Researcher: What surface does this nanobody cover on its target, a bacterial SnoaL-like domain-containing protein?

The target sequence is MTPTAIALSLHRALEAGRSGDELRRYFAPDAVTVEHPNLVRPTGGRLALAEMLAASVAGAGLLAGQKYDVHAAVEAGATAILRLTWTGVIARDTGPYRAGDELVAHIAQFVETADGLITSIETFDCYEPMPSS

The starting nanobody is ELQLVESGGGLVQAGGSLTVSCAASGRTDSINWMAWSRQAPGKERELVAGIMRLGWTRYADTVKGRFTISRDNAKNTLYLQMNSLKPEDTAMYYCAASEPLSRGFFLIVTYWGQGTQVTVSG

Predicted structure:
Amino acid sequence: MTPTAIALSLHRALEAGRSGDELRRYFAPDAVTVEHPNLVRPTGGRLALAEMLAASVAGAGLLAGQKYDVHAAVEAGATAILRLTWTGVIARDTGPYRAGDELVAHIAQFVETADGLITSIETFDCYEPMPSS
Amino acid sequence: ELQLVESGGGLVQAGGSLTVSCAASGRTDSINWMAWSRQAPGKERELVAGIMRLGWTRYADTVKGRFTISRDNAKNTLYLQMNSLKPEDTAMYYCAASEPLSRGFFLIVTYWGQGTQVTVSG
């Protein structure tokens, strides 16, 4: 499976609401995810696989839906670089968000693979402004 | 571990002013949203005002124009300036802070302080 095809398969699983062990199959055991500083997460974040899977379980149901809309992809060896727009709809009031709020991020997503498995995901997220207050 | 400590509550006459503060300590780097909520006896806790690290704010309709939220990111301190106070503003005021974990696994964890009492006598 190409690096791009693996990344797209993960997007479909996330859009379908899959979490926890349902996501493990896409990743190498030592996989990491890196989110660079952005409007929502000002200091960014780095998660090892176990932390990522646990977060996916803990966060299940916070989104009513999400979508990954890929505009372009470039492959270089075991690397896929995707330019995409992510949209999430909030399911329930939490923190600054209210149920029904739509969050939009324009993303550069770098996916590294080995042996058909993701070894890292690195994202640069440009969020649309917060809803009017 | 994140800790939130409120201060500045007290008794004030109707029409008066008061500032309450919340000092955050511990693991503060990931905190984006900070807020004041209040709870009067027999009532549900309600959002009063909130602010994100970069300055986006939200206010309850009942306090707009009278209350101002602000934060000092260097000191990890949240402020609420309350002007034109009314007896209806009497409540326990709680500091809250929230951190997101990840976009794809959208989780927000909220931490609460112990509260500080504000009493407005008419």
């Amino acid at each position: 499976m190409t690096p791009t095809a693996i990344a797209l398969s993960l997007h479909r699983a996330l859009e379908a609401g899959r979490s926890g062990d349902e996501l493990r199959r896409y990743f190498a055991p030592d996989a990491v995810t890196v989110e660079h500083p952005n409007l929502v997460r000002p200091t960014g974040g780095r998660l090892a696989l176990a932390e990522m899977l646990a977060a996916s379980v803990a966060g299940a149901g916070l989104l009513a839906g999400q979508k990954y809309d890929v505009h372009a992809a470039v492959e270089a060896g075991a690397t896929a670089i995707l330019r995409l727009t992510w949209t999430g709809v909030i399911a329930r009031d939490t923190g600054p968000y209210r149920a029904g709020d739509e969050l939009v991020a324009h993303i550069a997503q770098f996916v590294e693979t080995a042996d058909g498995l993701i070894t890292s995901i690195e994202t640069f997220d440009c969020y649309e402004p917060m809803p009017s207050s | 571990e994140l800790q939130l400590v409120e201060s500045g509550g007290g008794l004030v006459q109707a029409g008066g002013s008061l500032t309450v503060s919340c000092a955050a300590s511990g693991r503060t780097d990931s905190i984006n949203w900070m807020a004041w909520s209040r709870q009067a006896p027999g009532k549900e806790r309600e959002l009063v005002a909130g602010i994100m690290r970069l300055g986006w704010t939200r206010y309850a309709d009942t306090v707009k124009g009278r209350f101002t939220i602000s934060r000092d990111n260097a000191k990890n301190t949240l402020y609420l300036q309350m002007n034109s106070l009314k007896p209806e503003d009497t409540a326990m005021y709680y500091c809250a802070a929230s951190e997101p974990l990840s976009r794809g696994f959208f989780l927000i964890v909220t931490y609460w302080g112990q509260g500080t009492q504000v009493t407005v006598s008419g």

Modeller: It covers a largely hydrophobic patch of helices and strands, with some charged residues and neighbouring loops. CDR3 reaches the helices and strands, while CDR1 and CDR2 meet the loops. Numbering runs sequentially along each chain, without an antibody scheme. Every structure and effect on binding here is computed, not measured.

Researcher: With the start as our baseline, is Arg58Glu/Ser102Thr expected to enhance or reduce affinity?

Modeller: It is expected to reduce it greatly. In the baseline, CDR2's Arg58 hydrogen-bonds to the backbone of target Pro96 and lies against target Arg98, while CDR3's Ser102 makes little contact. The variant cannot be placed reliably on the target, so the cause is unclear.

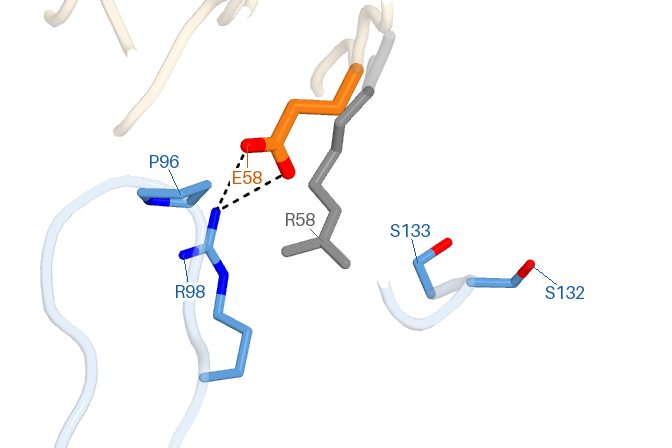
Arg58Glu near target Pro96 and Arg98, with the old side chain gray, the new one orange and target residues blue. Dashes in these pictures mark polar contacts in a single prediction; only those that persist from model to model count as bonds in the text.

Researcher: Tell me whether Asn32Ser gains or loses affinity.

Modeller: It is predicted to lose a great deal. Asn32 in CDR1 hydrogen-bonds to the backbone of target Leu39 and Val40. Serine may be too short to bond or pack well there, though no dependable binding position emerges to confirm that.

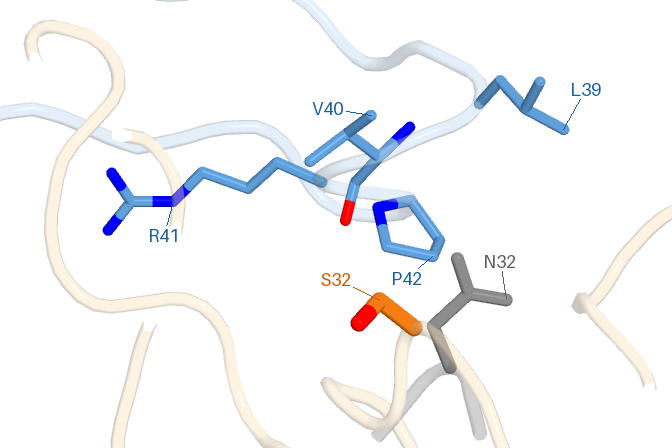
Asn32Ser beside target Leu39, Val40 and Pro42.

Researcher: With Trp33Leu/Ile108Trp, would the binder hold on more firmly?

Modeller: No, far less firmly, by prediction. CDR1's Trp33 rests on target Gly95 and Pro96, and CDR3's Ile108 on target Thr94 and Tyr97. Shrinking one and enlarging the other might spoil the fit to this loop, but the variant's placement is uncertain.

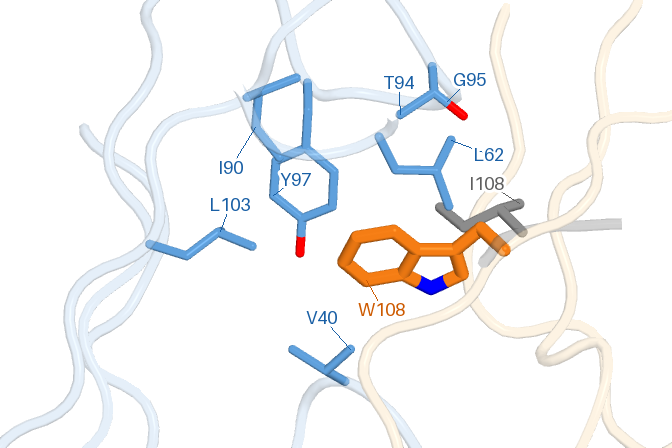
Ile108Trp near target Thr94, Gly95 and Tyr97.

Researcher: Should Phe105Tyr enhance or reduce affinity?

Modeller: It is expected to do neither. Phe105 in CDR3 sits among target helix residues Leu14, Leu23, Met52, Ala55 and Ser56. Tyrosine keeps the leucines and serine, and binder Phe106 picks up target Val40. The hydroxyl seems tolerated, but the baseline stays.

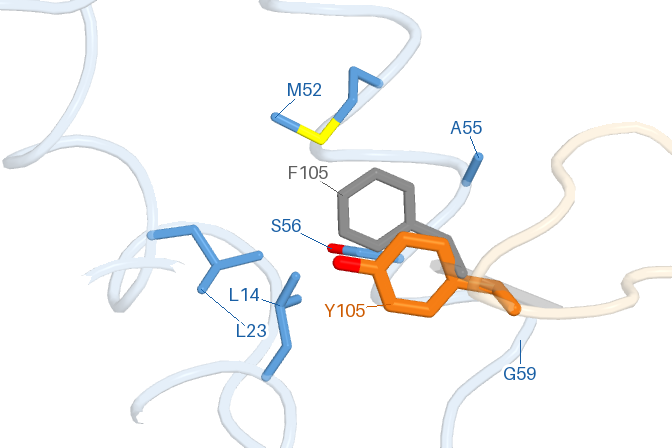
Phe105Tyr among target Leu14, Leu23 and Ser56.

Researcher: Does Arg103Ile/Phe105Gln gain or lose affinity?

Modeller: Neither; predicted affinity is about unchanged. At CDR3 position 103, isoleucine still meets target Trp86 but gives up a salt bridge to target Asp125 and a hydrogen bond to target Thr123. Gln105 leaves the helices for target Leu47. The contacts do not explain why these losses cost so little.

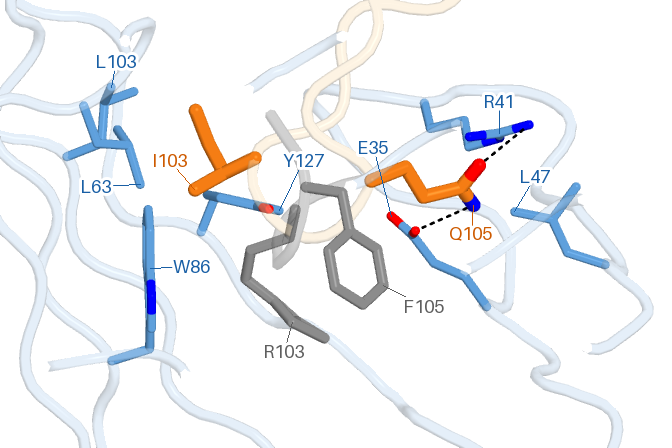
Arg103Ile/Phe105Gln with target Glu35, Leu47 and Trp86.

Researcher: Would Leu107Ile give a firmer hold?

Modeller: No, the modelled hold is about as before. This CDR3 leucine lies against target Ala58 and Gly59. Isoleucine, similar in size and greasiness, keeps both and adds target Ala55. It is not carried forward.

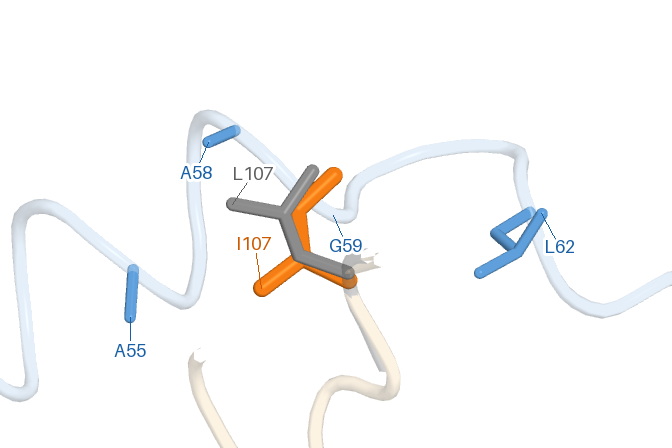
Leu107Ile against target Ala55, Ala58 and Gly59.

Researcher: Is Pro100Met expected to be enhancing or reducing?

Modeller: It is expected to be strongly enhancing, and joins the baseline. Pro100 in CDR3 touches target Val40 and Arg41, whereas methionine spans from target Val40 to Pro96 and Tyr97. Binder Ser102 also gains a hydrogen bond to target Tyr127. A longer hydrophobic side chain, a freer backbone or both may be responsible.

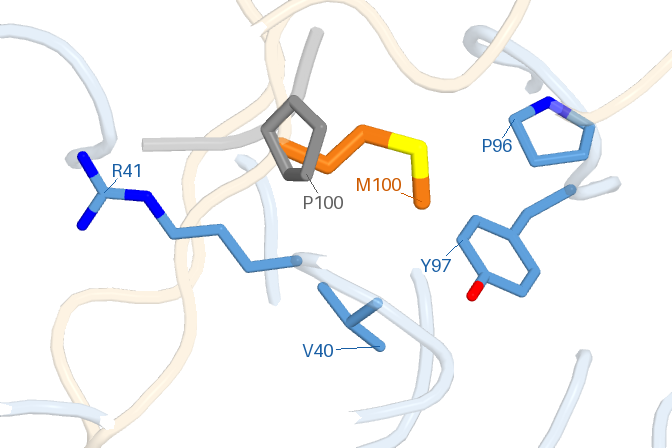
Pro100Met with target Val40, Arg41, Pro96 and Tyr97.

Researcher: Tell me whether adding Asn32Phe gains or loses affinity.

Modeller: It gains predicted affinity and is carried forward. The ring trades asparagine's hydrogen bonds for packing against target Val40 and Pro96, keeping target Pro42. Binder Met100 leaves target Pro96 and Tyr97, but its backbone bonds to target Arg41, and binder Trp33 bonds to the backbone of target Gly95. These nonpolar loop residues plausibly suit an aromatic ring.

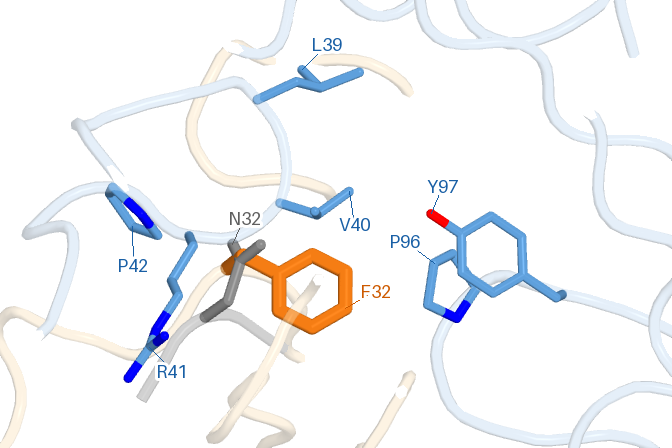
Asn32Phe among target Val40, Pro42 and Pro96.

Researcher: With Arg58Gln/Phe106Arg, would the binder hold more firmly?

Modeller: No, it is predicted to hold far less firmly. In this baseline, Arg58 forms a salt bridge with target Asp101, and CDR3's Phe106 nestles among target Leu62, Leu63, Trp86, Ile90, Tyr97 and Leu103. A charge in that hydrophobic pocket is probably costly, but there is no trustworthy model of this complex, and either change could contribute.

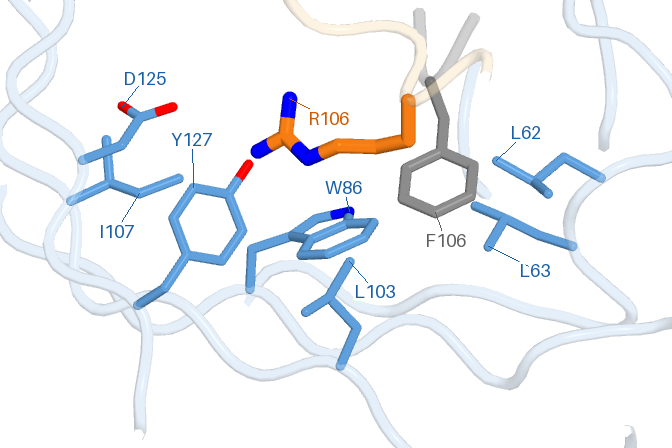
Phe106Arg near target Leu62, Leu63, Trp86 and Leu103.

Researcher: Is Phe106Gly alone likely to enhance or reduce affinity?

Modeller: A large reduction is expected. Glycine only grazes target Gly59 and Leu62, and binder Gly104 loses its backbone hydrogen bond to target Glu35. This single change suggests that filling the pocket matters, although added loop flexibility may also hurt.

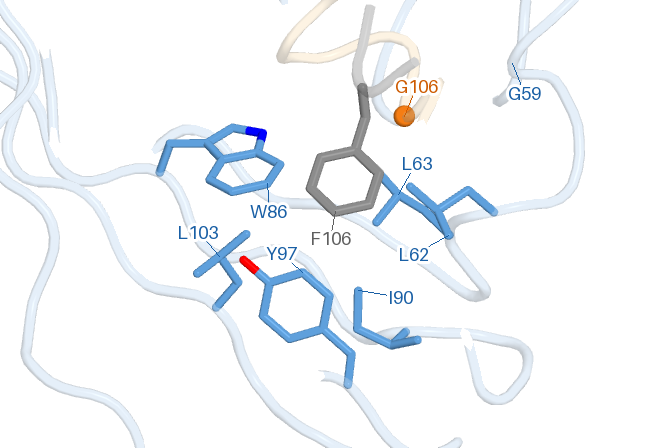
Phe106Gly with target Gly59, Leu62, Trp86 and Ile90.

Researcher: Does Ser30Tyr/Phe106Leu gain or lose?

Modeller: It loses heavily in predicted affinity. CDR1's Ser30 hardly reaches the target, and tyrosine there settles against target Thr43. Leu106 keeps only target Leu63 and Ile90 from the pocket. Leucine may be too small, though its effect is not isolated.

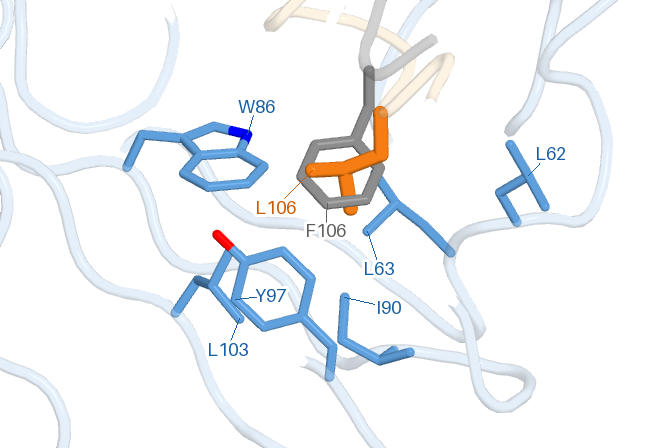
Phe106Leu among target Leu63, Trp86 and Ile90.

Researcher: Would Asp29Ser/Phe105Asn tighten the hold?

Modeller: No, the computed hold is much weaker. Position 29 in CDR1 is peripheral with either residue. Asn105 keeps target Ala55 and Ser56 but loses target Leu14, Leu23 and Met52, and binder Gly104 again loses its bond to target Glu35. Lost packing is an incomplete explanation, since the earlier Gln105 variant was tolerated.

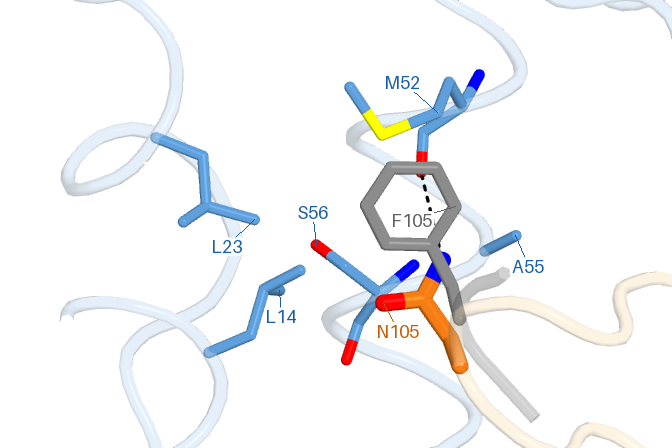
Phe105Asn near target Leu23, Met52, Ala55 and Ser56.

Researcher: Is Trp33Phe expected to enhance or reduce affinity?

Modeller: Neither is expected, so tryptophan stays. Phenylalanine loses the hydrogen bond to the backbone of target Gly95 but still covers that residue and target Pro96. The aromatic face seems to matter more than the bond.

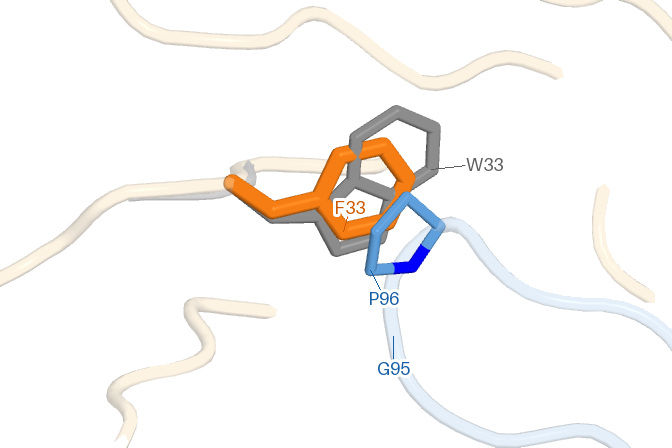
Trp33Phe against target Gly95 and Pro96.

Researcher: Tell me whether Ser102Arg gains or loses affinity.

Modeller: Predicted affinity falls sharply. Serine lightly brushes target Glu35, Arg41, Leu47 and Ala55. Arginine presses against target Leu47, while binder Arg103 loses its backbone bond to target Glu35 and its packing against target Asp125. The bulky, charged side chain may displace the loop.

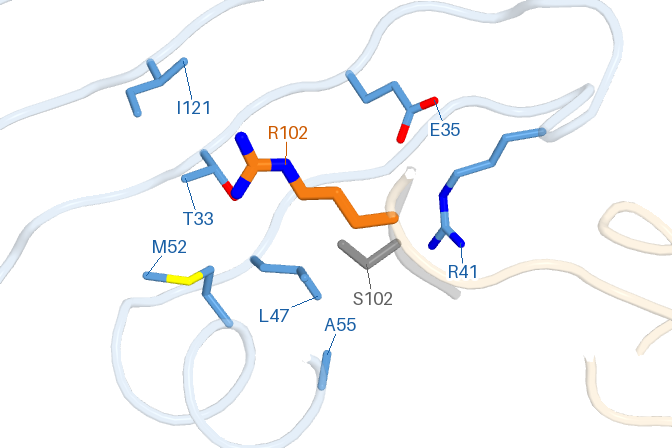
Ser102Arg near target Glu35, Arg41 and Leu47.

Researcher: With Trp56Asp/Phe106Leu, would the grip be firmer?

Modeller: No, far looser in the prediction. CDR2's Trp56 lies on target Met130 and hydrogen-bonds to the backbone of target Pro131, while aspartate scarcely reaches the methionine. Leu106 again loses target Trp86, Tyr97 and Leu103. Both leucine variants fare poorly, but each carries a second change.

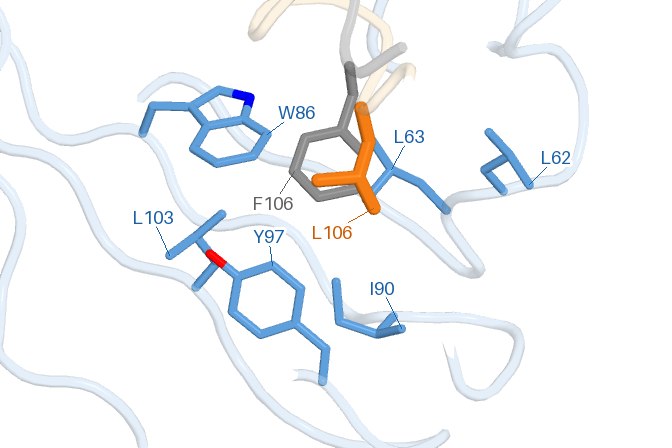
Phe106Leu with target Leu62, Leu63, Trp86 and Ile90.

Researcher: Should Phe105Thr/Ile108Ser be enhancing or reducing?

Modeller: It is expected to be strongly reducing. Thr105 bonds to the backbone of target Ala55 but loses target Leu14, Leu23 and Met52. Ser108 lets go of target Tyr97, and binder Phe32 slips off target Pro42 and Pro96. The combined loss of nonpolar contact is a plausible cause.

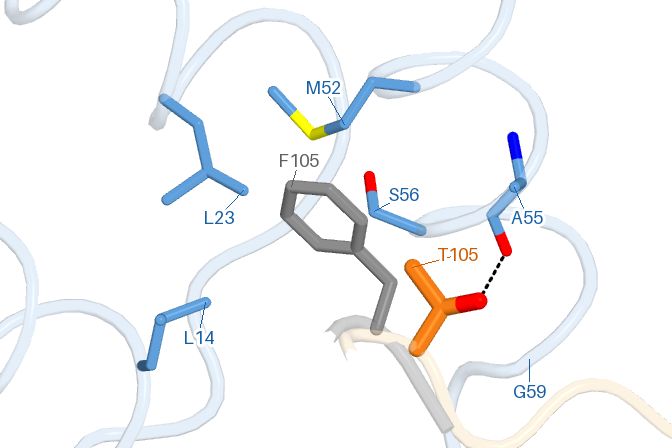
Phe105Thr beside target Ala55, Ser56 and Gly59.

Researcher: Does Gly104Ile/Leu107Tyr gain or lose affinity?

Modeller: It is predicted to gain, and becomes the baseline. In CDR3, Ile104 keeps glycine's backbone bond to target Glu35 and adds packing against target strand residues Thr33, Glu35 and Thr123. Tyr107 covers target Ala55, Ala58 and Gly59, as leucine does, and binder Ser102 gains a hydrogen bond to target Glu35. Isoleucine may fill unused space, but neither change is tested alone.

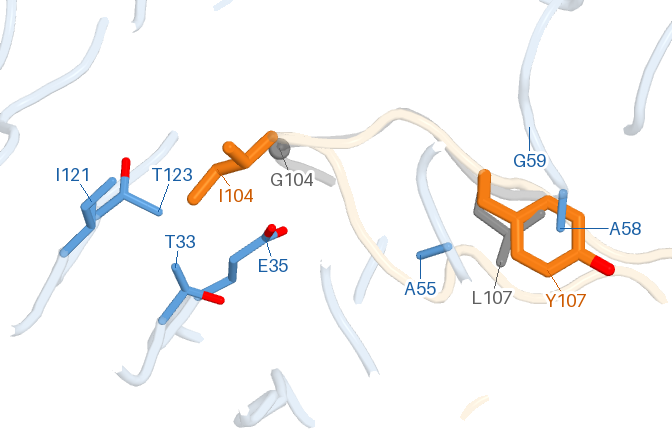
Gly104Ile/Leu107Tyr with target Thr33, Glu35, Ala55, Ala58 and Thr123.

Researcher: Would Leu101Ile make the binder hold more firmly?

Modeller: No, about as firmly as before in the prediction, so leucine stays. Either CDR3 residue hydrogen-bonds to target Arg41 through its own backbone, which probably makes this modest side-chain swap unimportant.

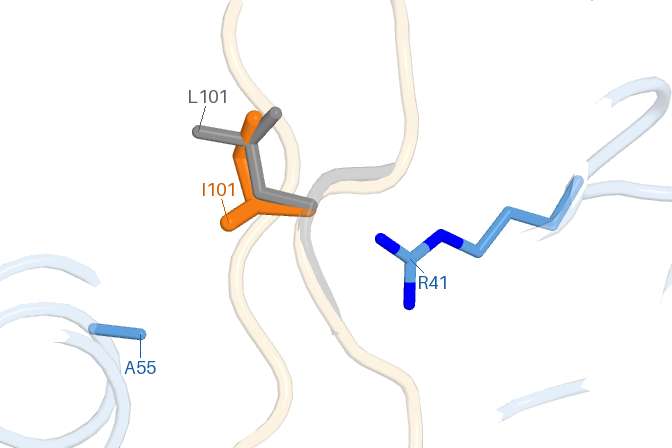
Leu101Ile near target Arg41 and Ala55.

Researcher: Which design ranks best overall?

Modeller: The one carrying Asn32Phe/Pro100Met/Gly104Ile/Leu107Tyr. Its predicted binding is far better than the start's, and its interface is modelled with confidence.

Its sequence is ELQLVESGGGLVQAGGSLTVSCAASGRTDSIFWMAWSRQAPGKERELVAGIMRLGWTRYADTVKGRFTISRDNAKNTLYLQMNSLKPEDTAMYYCAASEMLSRIFFYIVTYWGQGTQVTVSG

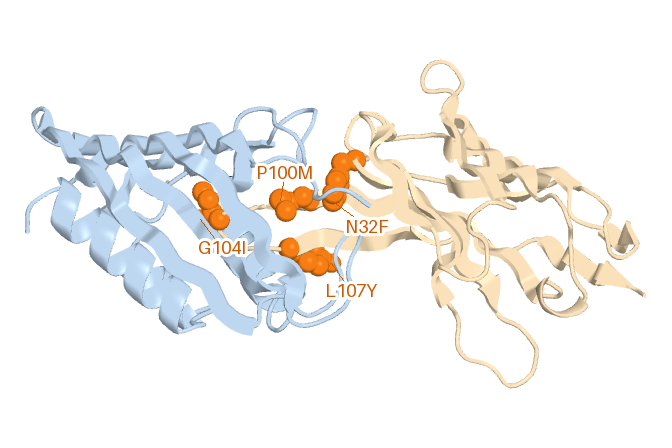
The final complex, with the target pale blue, the binder pale orange and side chains that differ from the start as orange spheres.

Researcher: So what does this target want from a binder?

Modeller: The predictions favor a CDR3 that fills its hydrophobic surfaces. The clearest case is Phe106, in the pocket around target Leu63, Trp86 and Ile90. They also favor methionine at 100, beside target Val40, and Ile104 on the strands paired with Tyr107 on a helix. Position 105 accepts phenylalanine or tyrosine, while variants with smaller polar residues there give mixed results. In CDR1, they favor aromatic rings at 32 and 33, against the target's proline-bearing loops.

The best model also keeps CDR3 backbone bonds to target Glu35 and Arg41, whereas the Arg103 salt bridge looks dispensable in one paired variant. Keeping binder Trp56, Arg58 and Ile108 is prudent, though none is changed alone. The predictions argue against serine at 32, arginine at 102, and emptying or charging the pocket that Phe106 fills.